# Mutating an antibody Fv against a HicB-like antitoxin

The target is a HicB-like antitoxin domain-containing protein from Lactobacillaceae. Its site is largely helical, with an isoleucine-rich patch bordered by acidic side chains and a strand.

Target sequence: MEKNEVAYPAVIKQDKGQTVIHFPDLPDADVTDADEQRARLRAKIGLAIIIIDLESHYEPVPKPSSLQSVQNRLGKGAQVEMIETDLSQY

Starting Fv: VH: QVQLVQSGAEVKKPGSSVKVSCKASGGRLHLYIVSWVRQAPGQGLEYLGWIMQLLGSLKYNEKFKGRVTITADKSTSTAYMELSSLRSEDTAVYYCARYLYSFAPGLTRGAYWGQGTMVTVSS VL: DVVMTQSPLSLPVTLGQPASISCRSSQSVDESDPDNGLYWFQQRPGQSPRRLIYKISNRDSGVPDRFSGSGSGTDFTLKISRVEAEDVGVYYCMQVYNGDWTFGQGTKLEIK

The two are predicted to dock like this:
């Protein structure tokens, strides 16, 4: 089975002892978790689940914004990363 | 497009068990929460429990005290609910439903329901 | 244990007129908790239930905009702005609290 990798920019911040991961293009994939590594794992899982659900209902999947455009909108202090997930593994 | 197809009606004797299946026509049921709800004739809705197979999560209504077992089979996209030690008051239509659970606060999406399975418990 | 109380239990309504169904919970709804929430379901005669409203006020896909949900704390309302013949059925509120689902008793909406 071939890989089906997708990547979306996400904003990562700490808030009240929680790691918050926000996807500007797909907010339904957002995660809040006390453990950063678990938050990052759940972000990959959530991203895949949301995209697979949209596709199964023939709904449009928003195209990922560029990392740079999200960074520019939020300013130099914001932590923005591309989060990648492989849809074929789900 | 998504359809949940449940197994057929059953007539059972008191003290026996019943196992109802719920198959997703589009596959990938393991990515969703699958819940089980029943409705006795002329009565309201009553929750039995749910499973989220991908995350290994499971919840039962404590009212049933271990009489309910919920399982799922990823390879066939089928969830199962088994109710043991049947009594006449367990006569009901049993429904499965799936819904998307996200890790995001305050959001869930889309619910799809099976057609229902009538289980009649009589001596 | 969560207790959900609906009123009225029977609701005869004239076509084209508004309808309002009240739901009260013994447990306050905390919208900030992803495992908690308040939901509304419709069951037409002879059919499986259908979710109308999730998380107090959000309509599910395909639900007409004449349906609206509101409320906070322990008191919630489902409103139908103009009742149509297809709205006949039983309406349930339901709370999810710590993963457990609790349904109200149901409100039977009929055209008089």
């Amino acid at each position: 089975m071939e890989k089906n990798e997708v990547a979306y920019p996400a904003v990562i911040k700490q808030d009240k002892g929680q790691t918050v991961i926000h996807f500007p293009d797909l907010p339904d994939a957002d995660v809040t978790d006390a453990d950063e590594q678990r938050a990052r794992l759940r972000a990959k899982i959530g991203l895949a689940i949301i995209i697979i659900d949209l596709e199964s209902h023939y709904e449009p999947v928003p195209k990922p914004s560029s990392l740079q455009s999200v960074q520019n909108r939020l300013g130099k202090g914001a932590q923005v990363e591309m989060i990648e997930t492989d849809l074929s593994q789900y | 497009q998504v359809q949940l197809v449940q197994s057929g009606a059953e007539v059972k004797k008191p003290g026996s068990s019943v196992k109802v299946s719920c198959k997703a026509s589009g596959g990938r049921l393991h990515l969703y929460i699958v819940s089980w709800v029943r409705q006795a004739p002329g009565q309201g809705l009553e929750y039995l429990g749910w499973i989220m197979q991908l995350l290994g999560s499971l919840k039962y209504n404590e009212k049933f005290k271990g009489r309910v077992t919920i399982t799922a089979d990823k390879s066939t996209s089928t969830a199962y609910m088994e109710l043991s030690s049947l009594r006449s008051e367990d006569t009901a239509v049993y429904y499965c439903a799936r819904y998307l659970y996200s890790f995001a606060p305050g959001l869930t999406r889309g619910a799809y329901w099976g057609q229902g399975t009538m289980v009649t418990v009589s001596s | 244990d969560v207790v959900m109380t609906q009123s009225p239990l029977s609701l005869p309504v004239t076509l084209g007129q508004p309808a309002s169904i009240s739901c009260r919970s013994s447990q306050s709804v905390d919208e900030s908790d992803p495992d908690n929430g308040l939901y509304w379901f419709q069951q037409r005669p002879g059919q499986s239930p259908r979710r109308l409203i999730y998380k107090i006020s959000n309509r599910d896909s395909g639900v007409p905009d004449r349906f609206s949900g509101s409320g906070s704390g322990t008191d919630f309302t489902l409103k139908i702005s103009r009742v149509e013949a297809e709205d006949v059925g039983v309406y349930y509120c339901m709370q999810v609290y710590n993963g457990d689902w609790t349904f109200g008793q149901g409100t039977k909406l009929e055209i008089k």

Every structure and outcome here is computed rather than measured. HC and LC denote the binder's heavy and light chains, each numbered sequentially.

The starting contacts all come from HC. HC L31, L54, L100 and F103 cover the target's isoleucines, HC Y32 and R98 engage target D53, and HC R109 pairs with target D28. Each design is compared with its parent, the best design so far.

## 1. HC position 53

If I had to sum up Q to H at HC position 53 in a word, the prediction would be "better". Neither side chain holds a steady target contact from this CDR-H2 position. Elsewhere, HC F103 gains a backbone hydrogen bond with target T32, and HC R109 a salt bridge to target D53, suggesting an indirect effect. This design becomes the parent.

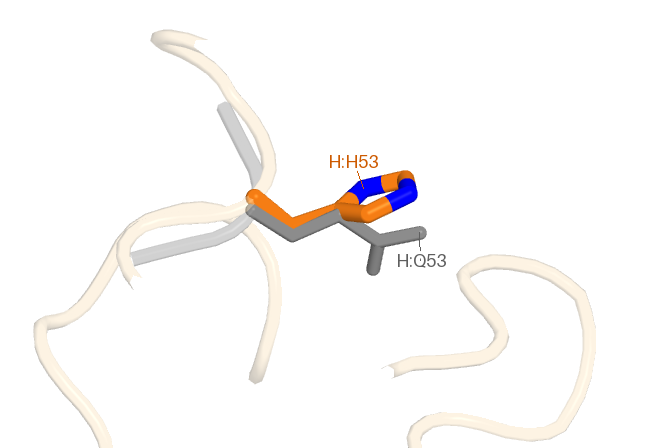
Q to H at HC position 53, old side chain gray and new orange; target residues, blue in close-ups, are too distant to appear. Dashes in these pictures mark polar contacts in a single prediction; the discussion ignores those that don't recur across predictions.

## 2. HC positions 53, 100, 102 and 109

Predicted binding verdict, H to Q at HC position 53, L to I at 100, S to G at 102 and R to K at 109: much worsened. In the parent, HC L100 rests against target I50 and D53, while HC R109 bridges target D28 and D53. The variant cannot be placed reliably, so its contacts are unknown. Undoing the earlier gain at HC 53 may contribute.

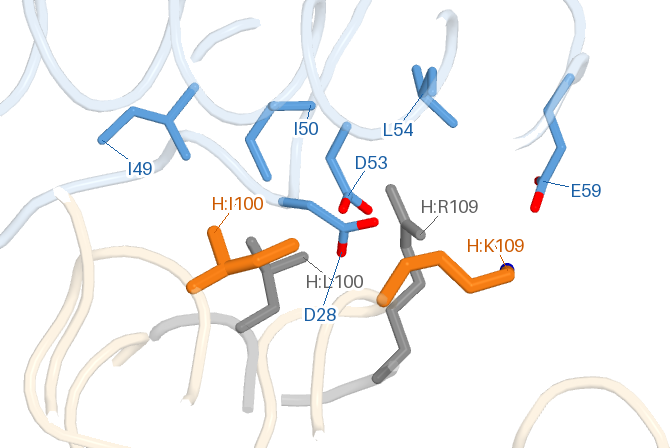
R to K at HC 109 and L to I at HC 100, near target D28, I50 and D53.

## 3. HC positions 28, 32, 103 and 109

Changes are made to HC: R to T at position 28, Y to I at 32, F to N at 103 and R to F at 109. The predicted outcome is a steep decline. No dependable pose emerges. The mutations remove the ring lying against target V31 and I45, along with polar partners of target D53, though no single loss can be blamed.

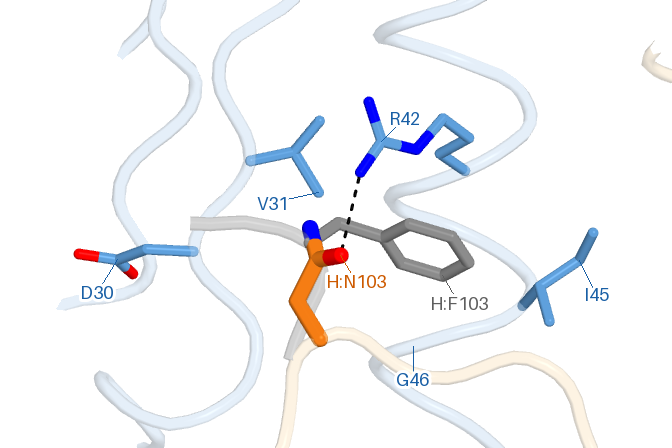
F to N at HC 103, near target V31, R42, I45 and G46.

## 4. HC positions 104 and 112

If I had to sum up A to Y at HC position 104 and Y to Q at 112, the prediction would be "far worse". HC Y104 only grazes target D30, where alanine makes a backbone hydrogen bond, and HC Q112 loses tyrosine's hydrogen bond to target H57. HC R109 gains a salt bridge to target E59, but HC R98, L100 and F103 all lose contacts, suggesting that CDR-H3 shifts.

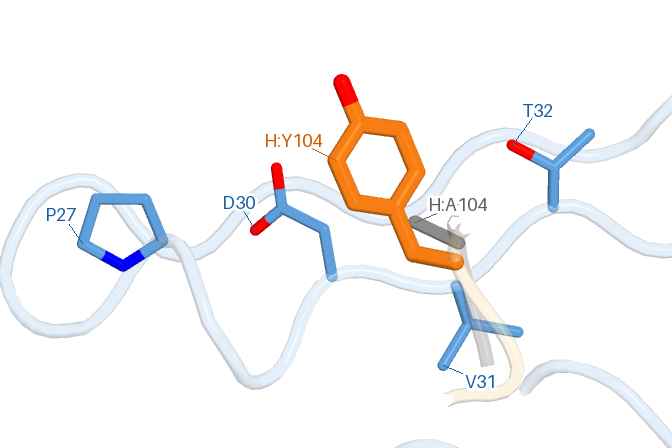
A to Y at HC 104, near target D30, V31 and T32.

## 5. HC positions 52, 54, 57 and 104

Computed binding verdict, M to R at HC position 52, L to V at 54, S to D at 57 and A to N at 104: sharply worsened. HC N104 adds a hydrogen bond to the backbone of target P27, but HC V54 lets go of target I49, and HC L100 of target I50. Neither HC R52 nor HC D57 finds a steady target partner. New charges near a hydrophobic patch may be costly.

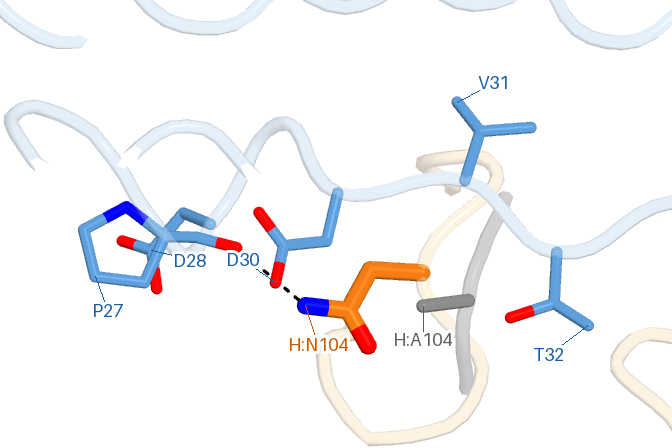
A to N at HC 104, near target P27, D30 and T32.

## 6. HC positions 54, 104, 105 and 110

Changes are made to HC: L to V at position 54, A to N at 104, P to H at 105 and G to N at 110. The predicted outcome is an improvement. HC N104 trades alanine's backbone bond with target D30 for hydrogen bonds to target T32. HC N110 hydrogen-bonds to target D53 and meets target H57, where glycine makes no lasting contact. HC V54 keeps target Y90, and HC H105 merely brushes the surface.

All four mutations carry forward. HC V54 and N104 also occur in design 5, so the accompanying mutations appear to separate these outcomes.

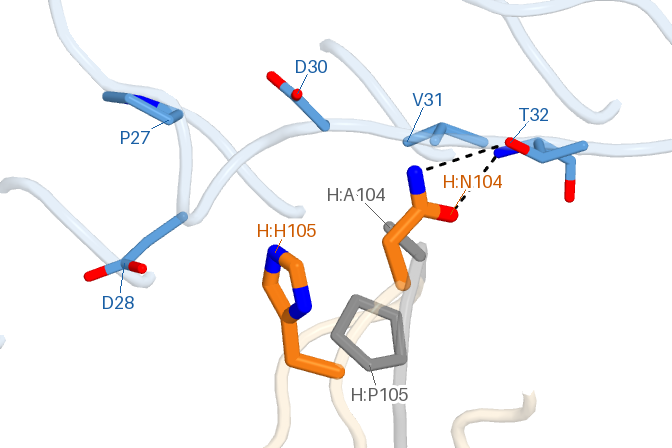
A to N at HC 104 and P to H at HC 105, near target P27, D28, D30 and T32.

## 7. HC position 52

In a word, M to F at HC position 52 is predicted to be neutral. The ring settles against target I49, which methionine only skims, and HC F103 regains target I45. The extra packing brings no clear benefit, so the parent stays.

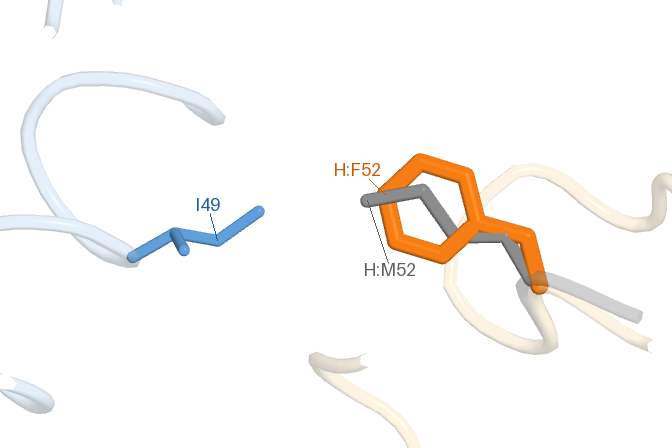
M to F at HC 52, beside target I49.

## 8. HC position 110

Predicted binding verdict, N to R at HC position 110: steady. Arginine replaces the hydrogen bond to target D53 with salt bridges to target D53 and E59. With HC R98 and R109 already serving this acidic area, more positive charge may add little. HC N110 stays.

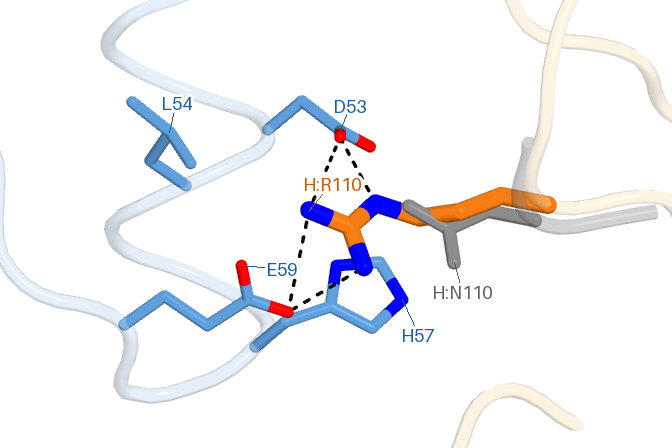
N to R at HC 110, near target D53, H57 and E59.

## 9. HC positions 28, 31, 102 and 104

Changes are made to HC: R to K at position 28, L to F at 31, S to R at 102 and N to P at 104. The expected outcome for binding is a large decline. The pose is too uncertain to read. Proline cannot reproduce the hydrogen bonds from HC N104 to target T32, and larger residues may crowd target I49 and D28, but these remain untested explanations.

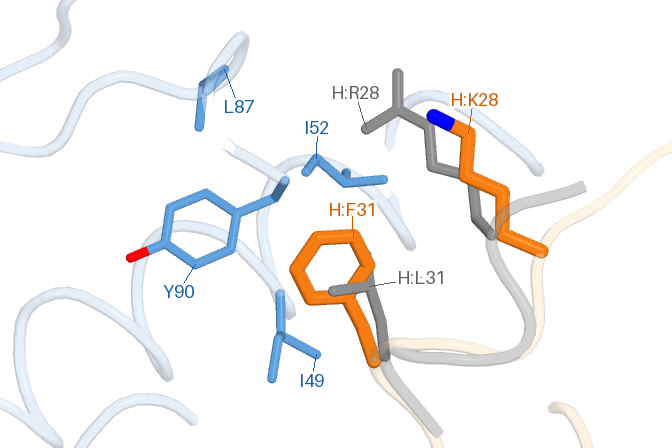
L to F at HC 31 and R to K at HC 28, laid onto the parent's pose near target I49, I52 and Y90.

## 10. HC position 28

If I had to sum up R to K at HC position 28 in a word, the prediction would be "neutral". Lysine keeps the hydrogen bond to the backbone of target Y90 but gives up packing against target I52. This mutation alone therefore does not explain design 9. The parent keeps arginine.

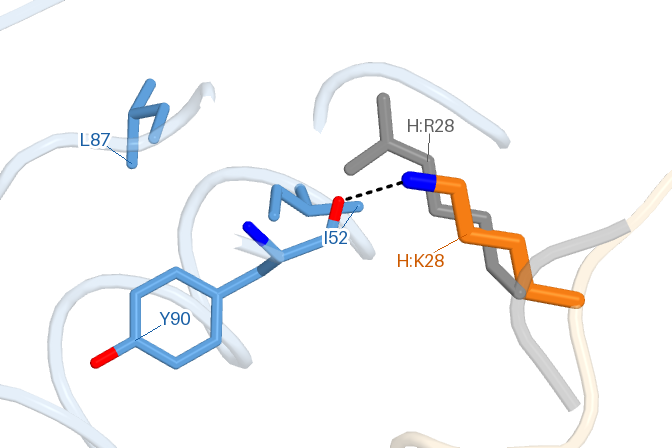
R to K at HC 28, near target I52, L87 and Y90.

## 11. HC position 32

Modelled binding verdict, Y to F at HC position 32: worsened. This CDR-H1 ring still lies against target D53, but without its hydroxyl it cannot hydrogen-bond to the carboxylate. As nothing else is mutated, that bond probably matters.

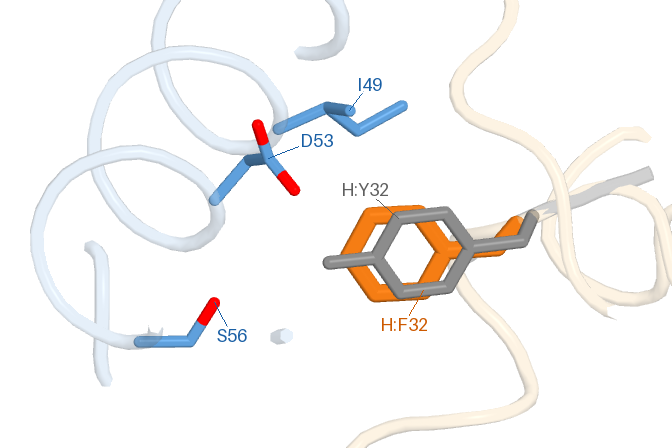
Y to F at HC 32, near target I49, D53 and S56.

## 12. HC positions 100 and 102

Changes are made to HC: L to F at position 100 and S to A at 102. The predicted outcome is an improvement. HC F100 retains leucine's contacts with target I50 and D53 and extends to target I49. HC V54 and F103 pick up target I45, and HC H105 bonds to the backbone of target P27.

Target D28 loses its hydrogen bond from HC S102 and its salt bridge with HC R109. Fuller hydrophobic coverage plausibly outweighs this, although neither mutation is tested alone. Both carry forward.

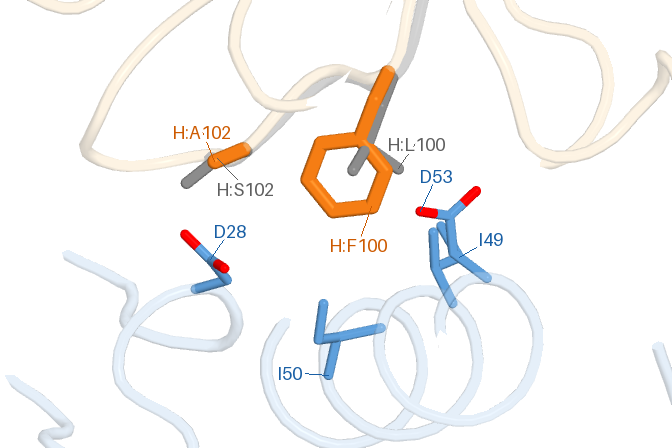
L to F at HC 100 and S to A at HC 102, near target D28, I49, I50 and D53.

## 13. HC positions 31 and 100

Summed up briefly, L to E at HC position 31 with F to K at 100 is predicted to be far worse. HC E31 touches target I49, I52 and Y90 as leucine does, but brings a charge to that hydrophobic surface. HC K100 abandons the isoleucines for salt bridges to target D28 and D53, while HC R98 loses its own bridge. The new ion pairs apparently cannot make up for these changes.

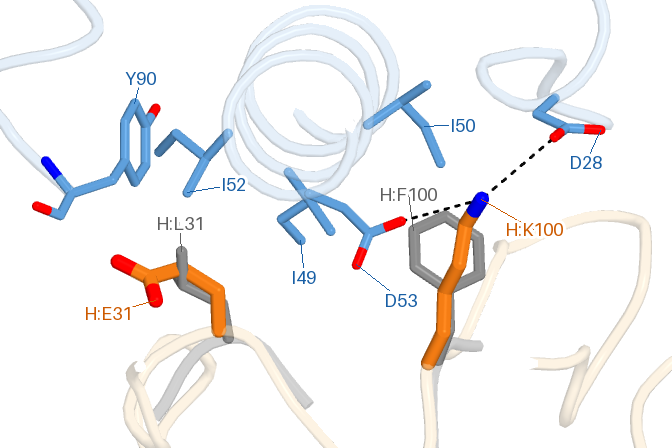
F to K at HC 100 and L to E at HC 31, near target D28, I49, D53 and Y90.

## 14. HC position 52

Predicted binding verdict, M to W at HC position 52: steady. Like methionine, tryptophan only grazes target I49. HC V54 and F103 slip off target I45, and HC N110 loses its bond to target D53, at no evident cost. The contacts do not explain this tolerance. Methionine stays.

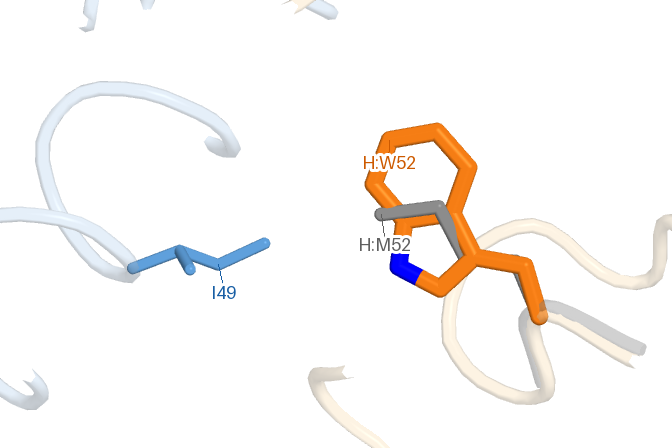
M to W at HC 52, beside target I49.

## 15. HC positions 31, 32, 103 and 109

Changes are made to HC: L to P at position 31, Y to A at 32, F to I at 103 and R to P at 109. The predicted outcome is a severe decline. No trustworthy pose results. As in design 3, aromatic packing and partners for target D53 are removed together, and the prolines may also distort the loops.

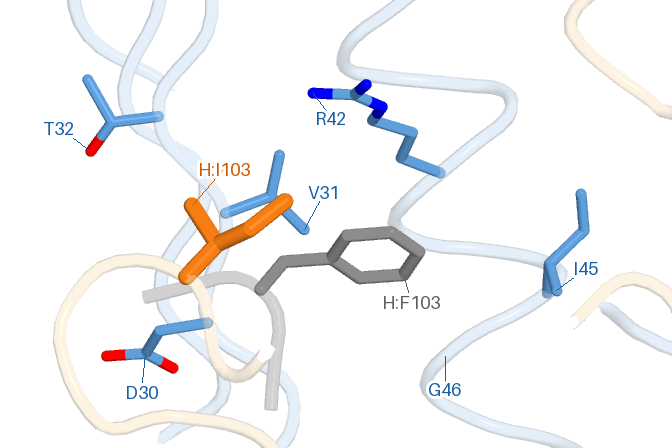
F to I at HC 103, near target V31, R42, I45 and G46.

## 16. HC position 109

If I had to sum up R to D at HC position 109 in a word, the prediction would be "worse". Arginine lies against target I50 and pairs with target D53 and E59, whereas aspartate holds no lasting contact. HC R98 also loses its salt bridge. Repulsion from the acidic surface is a likely cause, and the parent stays.

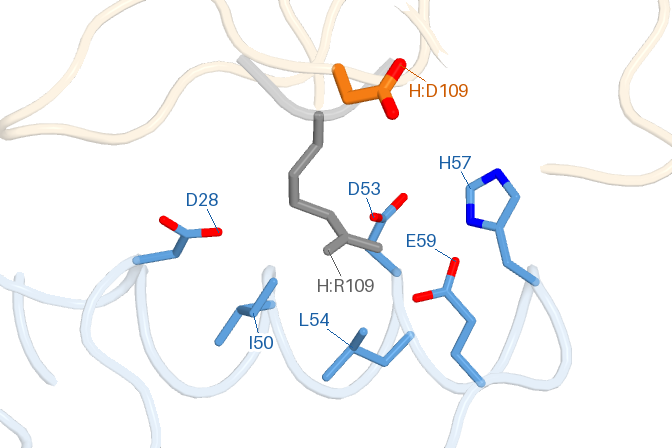
R to D at HC 109, near target I50, D53 and E59.

## The resulting Fv and what the target favors

Design 12 is the best overall, with a confidently modelled interface and predicted binding far better than at the start. It carries HC H53, V54, F100, A102, N104, H105 and N110, with LC unchanged.

Final Fv: VH: QVQLVQSGAEVKKPGSSVKVSCKASGGRLHLYIVSWVRQAPGQGLEYLGWIMHVLGSLKYNEKFKGRVTITADKSTSTAYMELSSLRSEDTAVYYCARYFYAFNHGLTRNAYWGQGTMVTVSS VL: DVVMTQSPLSLPVTLGQPASISCRSSQSVDESDPDNGLYWFQQRPGQSPRRLIYKISNRDSGVPDRFSGSGSGTDFTLKISRVEAEDVGVYYCMQVYNGDWTFGQGTKLEIK

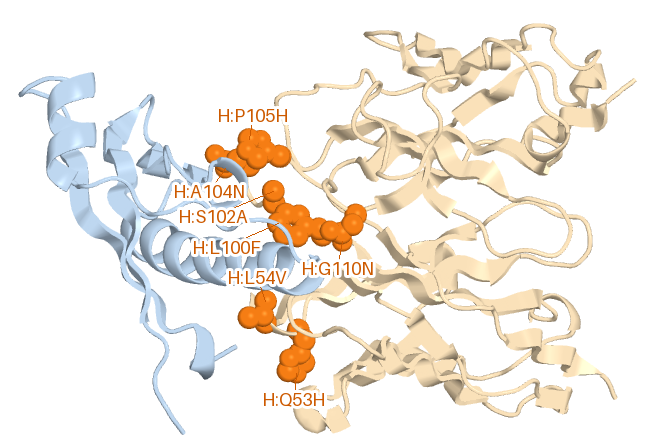
The final complex, target pale blue and binder pale orange, with side chains that differ from the start as orange spheres.

The predictions favor hydrophobic side chains over the target's isoleucines: leucine at HC 31 and phenylalanine at HC 100 and 103, though this evidence comes from combined mutations. Around target D53 they favor hydrogen-bond donors and positive charge. Single mutations support tyrosine at HC 32 and arginine at HC 109, with HC R98 and N110 completing that network. Nearby, HC N104 bonds to target T32 and HC Y112 to target H57, while HC H53 seems to help indirectly.

Aromatics at HC 52, lysine at HC 28 and arginine at HC 110 are tolerated without predicted gain. The predictions argue against placing charges on the hydrophobic patch, putting an acid at HC 109, removing the HC Y32 hydroxyl, or replacing several central contact residues at once.